# Changing a minibinder against an L7Ae family protein

The target was a ribosomal protein L7Ae family protein from Candidatus Dojkabacteria.

Target sequence: MSETKTKENNKHVPMRTCIVMHKKLPKSELLRIVKTEDGKVSVDLKGKLKGRGANIIPEVAVFEQAIKKGMFERALKLGHKFSPAEVESLKEEFLDALEERKFRPKNKPVSIRVDKEDLEKIQS

Starting binder sequence: SSKILFRVKSDDPEEVHRRVMSRLRALLRRARRRGMEDKARILAAMIKIMEMLRDQGVIGVMVRQRSPDGSRMTMLVRFLDGRAIEYFFTA

All structures and effects on binding described here were computed, not measured.

1. E86R and F88L changed strand 4 of the starting binder, the first template. Glu86 had formed a salt bridge with target Arg104, and Phe88 had rested on target Ser111. The variant's predicted binding fell far below the template's. The model could not place it reliably. Repulsion from Arg104 was a plausible cause, although either change could have contributed.

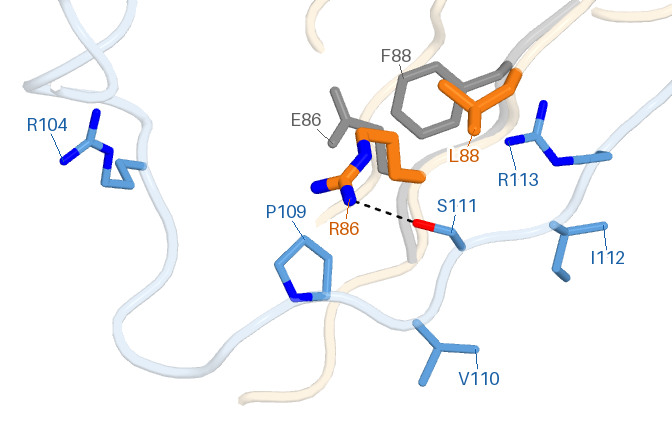
E86R and F88L near target Arg104 and Pro109 to Arg113, with old side chains in gray, new ones in orange and target residues in blue. These views use one predicted model apiece and draw its polar contacts as dashes; some don't hold up in repeat predictions, and the text doesn't count them.

2. I42V and L76N altered binder Ile42, which lay against target Leu119, and Leu76, which met target Phe103, Arg104 and Pro109. On this prediction, the pair would make binding weaker. Val42 hardly reached Leu119, Asn76 kept only Phe103, and the Glu86 salt bridge disappeared. Both changes probably reduced hydrophobic contact.

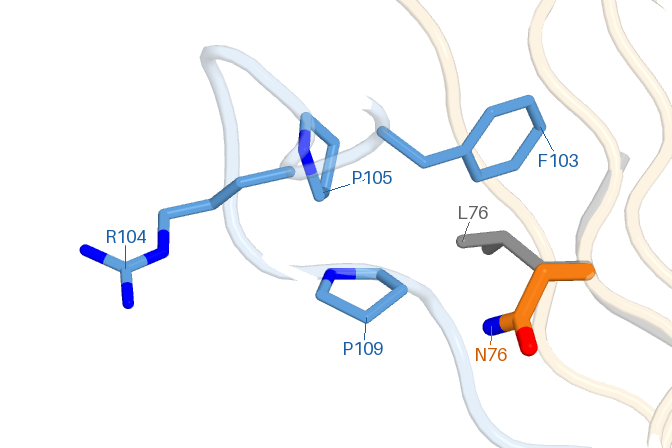
L76N beside target Phe103, Arg104, Pro105 and Pro109.

3. R7A and R41M replaced two binder arginines. Arg7 had paired with target Glu99 and touched Phe103, but sat near positively charged Lys102; Arg41 had contacted target Gln123. Modelled with the target, the variant was seemingly a much stronger binder, and it became the template. Ala7 still touched Phe103, while Met41 kept Gln123 and added Leu119. Reduced repulsion and extra hydrophobic packing may both have helped, despite the lost salt bridge.

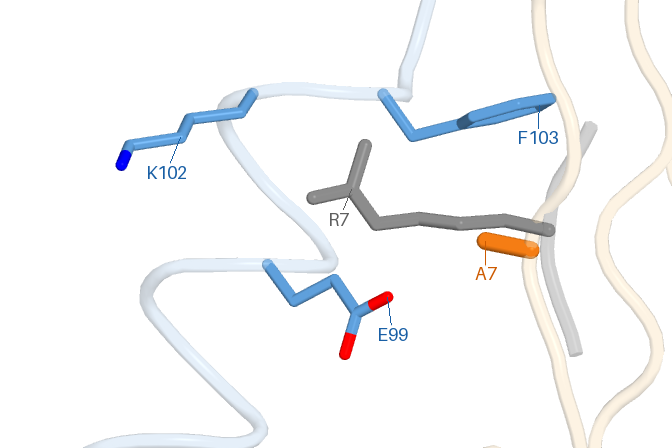
R7A beside target Glu99, Lys102 and Phe103.

4. F88H changed the binder ring that rested on target Ser111. Per the model, it probably lowered affinity, so it was not kept. His88 retained that contact and the backbone hydrogen bonds to target Ile112 and Val114. The contacts did not explain the decline, though a more polar ring may suit this site less.

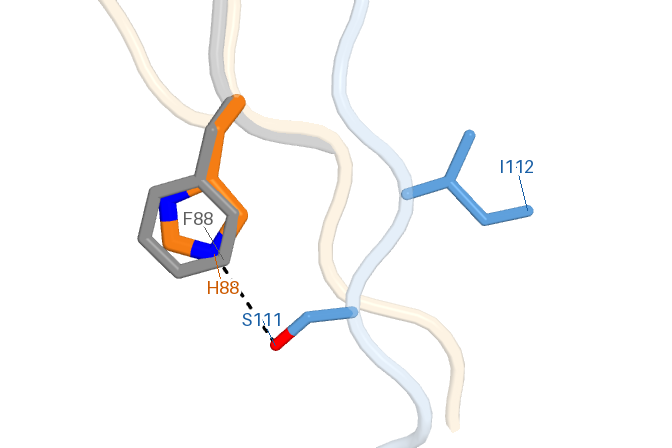
F88H beside target Ser111 and Ile112.

5. R78A was combined with F88H, the change beside target Ser111. Binder Arg78 had hydrogen-bonded to the backbone of target Phe103 and leaned on Phe103 and Pro105. The variant was predicted to underperform the template by a wide margin. Ala78 made no lasting contact, and binder Ala7 lost Phe103, although Lys9 gained a hydrogen bond to the target's Lys102 backbone. Since F88H alone had cost less, losing the arginine's reach and hydrogen bond probably added to the damage.

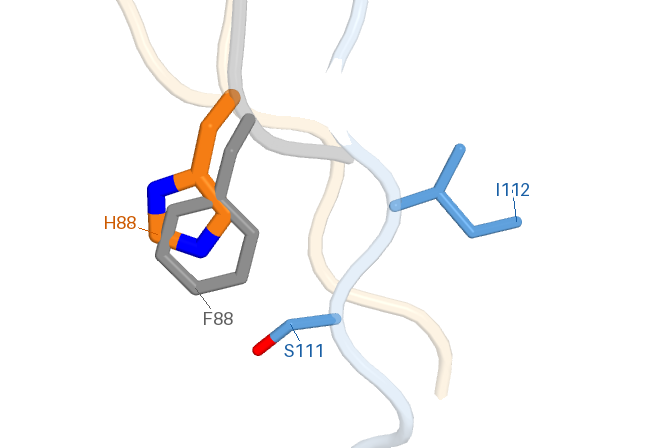
F88H with target Ser111 and Ile112.

6. T90S changed binder Thr90, whose backbone hydrogen-bonded to target Val114 and Lys116. On this prediction, binding would be about the same, and the template was retained. Ser90 made the same bonds, as expected for contacts that do not use the side chain.

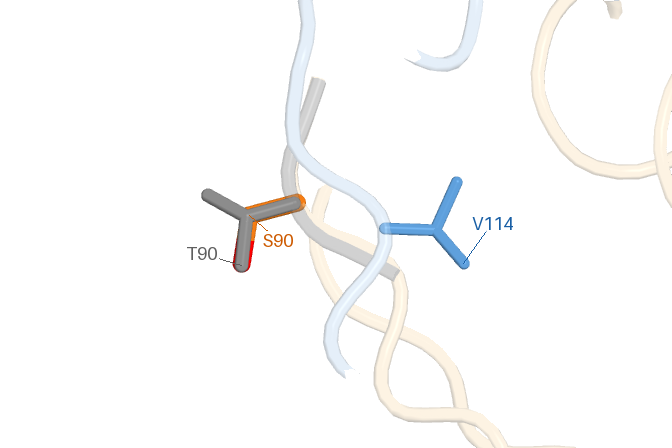
T90S beside target Val114.

7. K3N replaced a strand 1 lysine that only grazed target Asp96. The modelled variant was seemingly a much weaker binder. Asn3 was just as peripheral, but neighbouring binder Ile4 lost its backbone hydrogen bond to Asp96 and its packing on target Glu100. Lys3 may have helped position the strand, or offered a favorable charge near this acidic helix.

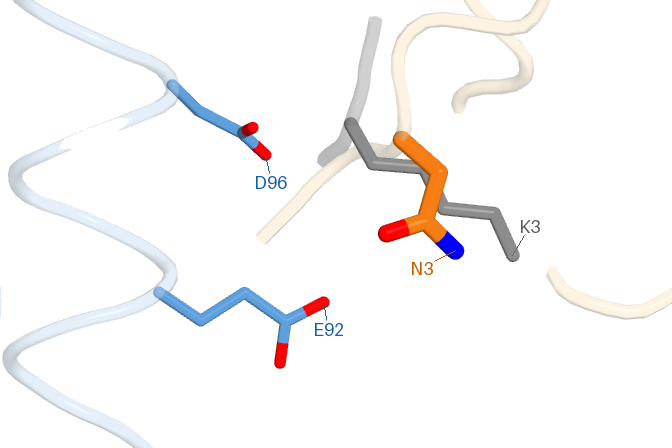
K3N near target Glu92 and Asp96.

8. R66E reversed the charge of a binder loop residue that lay close to target Arg104. Per the model, it probably boosted affinity, and the variant became the template. Glu66 formed a salt bridge with target Lys46. Turning repulsion into attraction likely explained the gain, even though binder Met41 stopped packing on target Gln123.

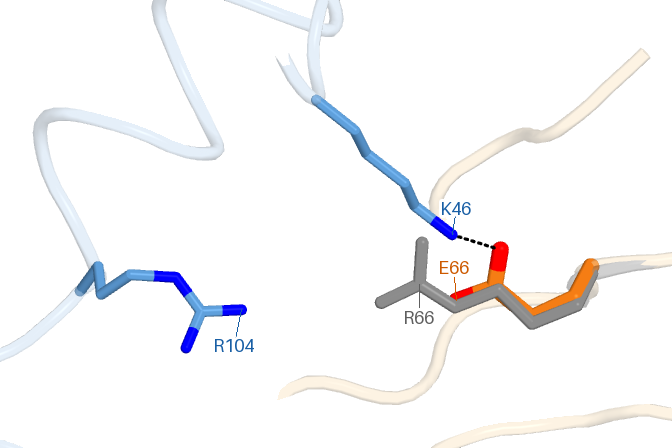
R66E with target Lys46 and Arg104.

9. V8I and M62L altered binder Val8, which scarcely met target Phe103, and Met62, which packed on target Glu100 and Phe103. The variant's predicted binding underperformed the template's. Ile8 remained marginal, Leu62 kept only Phe103, and binder Glu86 now sat near the like-charged Glu100. Branched leucine may have fitted less well than flexible methionine, but the changes were not separated.

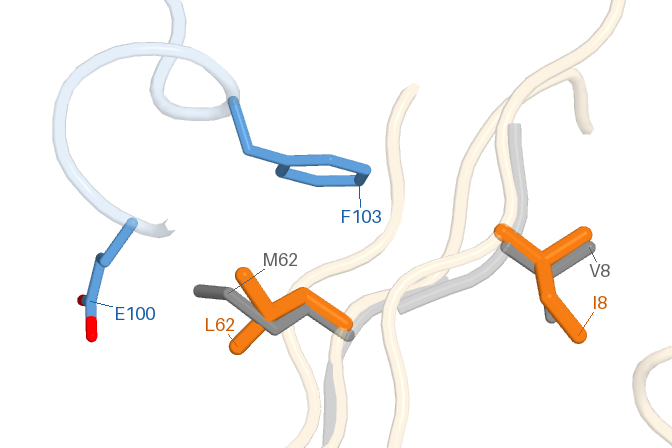
M62L and V8I near target Glu100 and Phe103.

10. L76F enlarged the binder side chain lying against target Phe103, Arg104 and Pro109. On this prediction, it would make binding much weaker. Phe76 kept those partners and added Pro105, so the contacts alone did not explain the result. The rigid ring may have crowded the site.

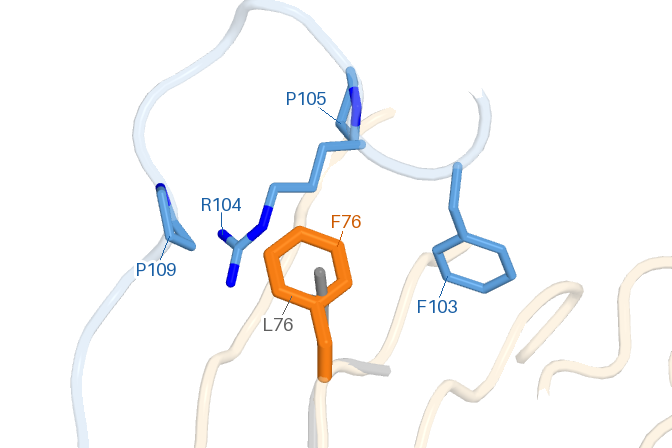
L76F among target Phe103, Arg104, Pro105 and Pro109.

11. R64A replaced the strand 2 arginine that formed salt bridges with target Asp96 and Glu100. In the modelled complex, the variant appeared to bind far more weakly. Ala64 had no stable contact with the target. Made alone, this change suggested that a long, positive side chain facing the acidic helix was a major anchor.

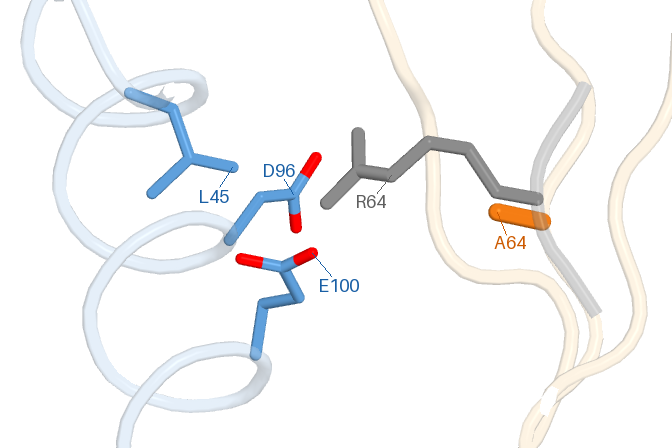
R64A near target Leu45, Asp96 and Glu100.

12. L76G removed the binder side chain that met target Phe103, Arg104 and Pro109. Per the model, it probably lowered affinity sharply. Gly76 only brushed Phe103, and the salt bridge from binder Glu86 to Arg104 vanished, as it had in the variant containing Asn76. Together with Phe76, these variants suggested that the site needed a medium-sized hydrophobic residue.

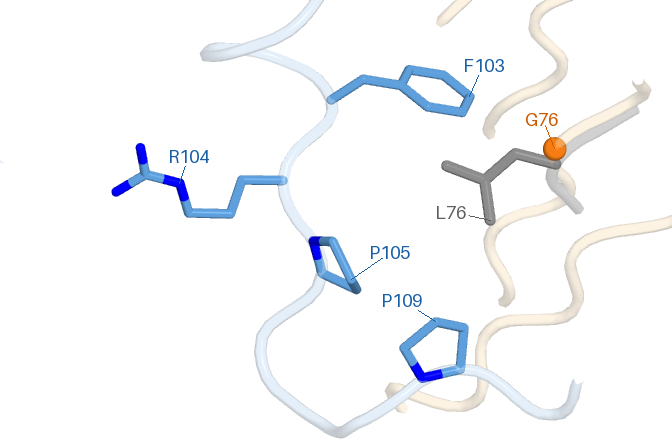
L76G with target Phe103, Arg104, Pro105 and Pro109.

13. T90Q lengthened binder residue 90, held through its backbone to target Val114 and Lys116. The variant's predicted binding paralleled the template's, and it was not adopted. Gln90 preserved those bonds and added nothing, again suggesting that the backbone did the work here.

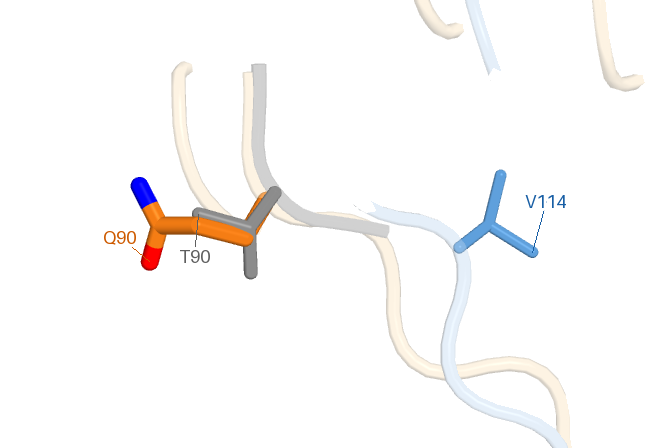
T90Q beside target Val114.

14. M41R and M62L altered binder Met41, which packed on target Leu119, and Met62, which met target Glu100 and Phe103. On this prediction, the pair would weaken binding greatly. Arg41 traded Leu119 for Gln123. Leu62 kept both partners, but binder Glu86 lost target Pro109 and again lay near Glu100. The drop exceeded that of step 9, hinting that hydrophobic contact at position 41 mattered, without isolating it.

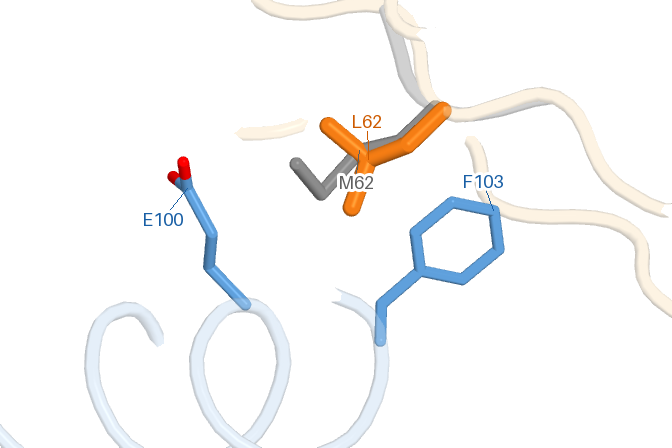
M62L beside target Glu100 and Phe103.

15. I4V and T90R changed binder Ile4, which lay across target Asp96, Glu99 and Glu100, and Thr90, which bonded to the target's backbone. The modelled variant was seemingly a far weaker binder. Val4 kept the backbone hydrogen bond to Asp96 but packed only on Glu99, while Arg90 retained its backbone bonds. Earlier tolerance at position 90 pointed toward the shorter valine, although a positive charge near target Arg113 could also have hurt.

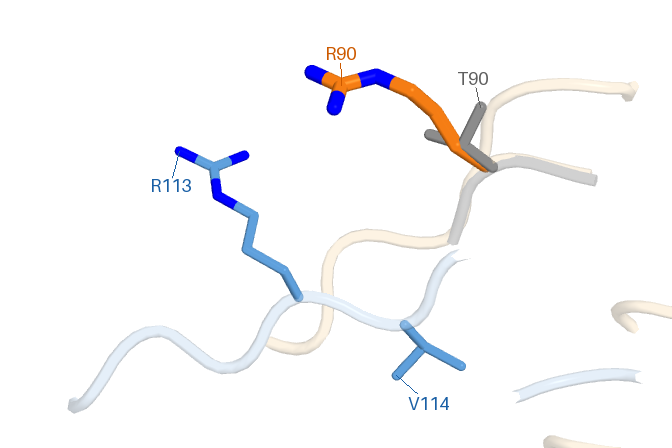
T90R near target Arg113 and Val114.

16. I4R and M41T replaced binder Ile4, on the target's acidic helix, and Met41, against target Leu119. Per the model, affinity probably fell steeply. Arg4 gained a salt bridge with target Asp96 but packed only on Glu99. Thr41 still touched Leu119 and gained a backbone hydrogen bond to target Gln123, while binder Glu66 lost target Lys46. The new polar contacts apparently could not offset what the pair gave up.

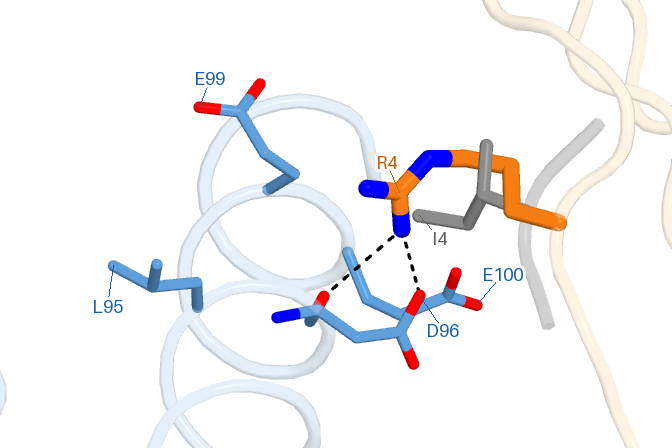
I4R with target Leu95, Asp96, Glu99 and Glu100.

17. Y87V shrank a strand 4 residue that packed on target Ile112. The variant's predicted binding roughly matched the template's, and the template stayed. Val87 touched both Ile112 and Val114, while binder Phe88 lost target Ser111. Valine is hydrophobic and well suited to strands, so the ring seemed dispensable here.

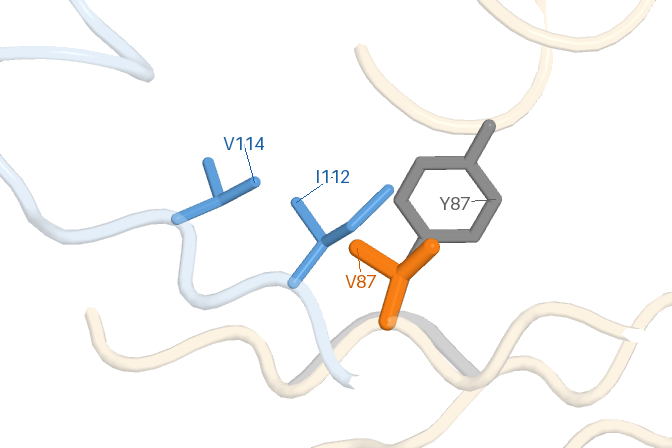
Y87V beside target Ile112 and Val114.

18. S2R and F88M changed binder Ser2, which made only glancing contact with target Asp96, and Phe88, which lay on target Ser111 and Arg113. On this prediction, binding would be much weaker. Arg2 formed a salt bridge with target Glu100, but Met88 kept only its backbone bonds, and binder Glu66 lost target Lys46. Losing the flat ring was a plausible cause, though Arg2 may have shared responsibility.

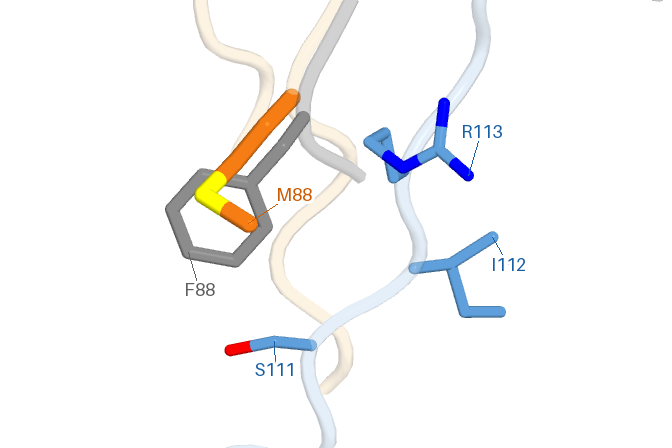
F88M near target Ser111, Ile112 and Arg113.

The best design was the template from step 8, carrying R7A, R41M and R66E. It was predicted to bind much more strongly than the starting binder, with a confidently modelled interface.

Final binder sequence: SSKILFAVKSDDPEEVHRRVMSRLRALLRRARRRGMEDKAMILAAMIKIMEMLRDQGVIGVMVRQESPDGSRMTMLVRFLDGRAIEYFFTA

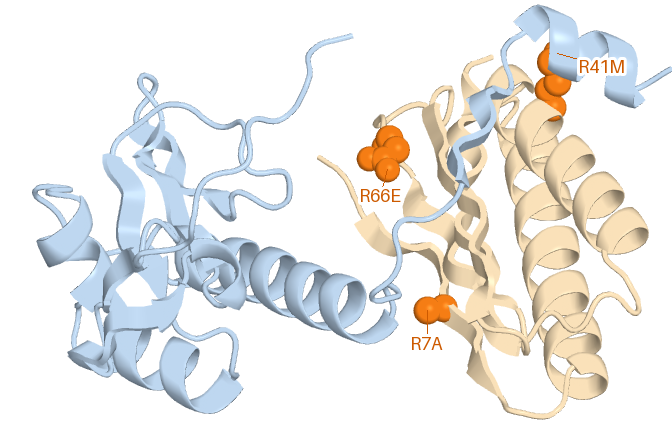
The whole final complex, with the target in pale blue, the binder in pale orange and side chains that differ from the start as orange spheres.

The predictions favored a binder whose strand 4 paired, backbone to backbone, with the target from Val110 to Lys116. Along that strand they favored Phe88 against target Ser111 and Arg113, while position 87 accepted valine and position 90 accepted serine or glutamine. Around target Phe103, they favored medium-sized, hydrophobic Leu76, the long reach of Arg78 and, less certainly, flexible Met62. Target Leu119 seemed to suit hydrophobic Met41 and Ile42, and the combination of Ala7 with Met41 gave the largest predicted gain.

The predictions also favored matching charge locally: binder Arg64 opposite target Asp96 and Glu100, Glu66 opposite Lys46, and probably Glu86 opposite Arg104, with Lys3 and Ile4 preserved beside the acidic helix. They argued against positive charges near the target's basic residues, against shrinking or enlarging Leu76, and against assuming that an added salt bridge would repay lost packing.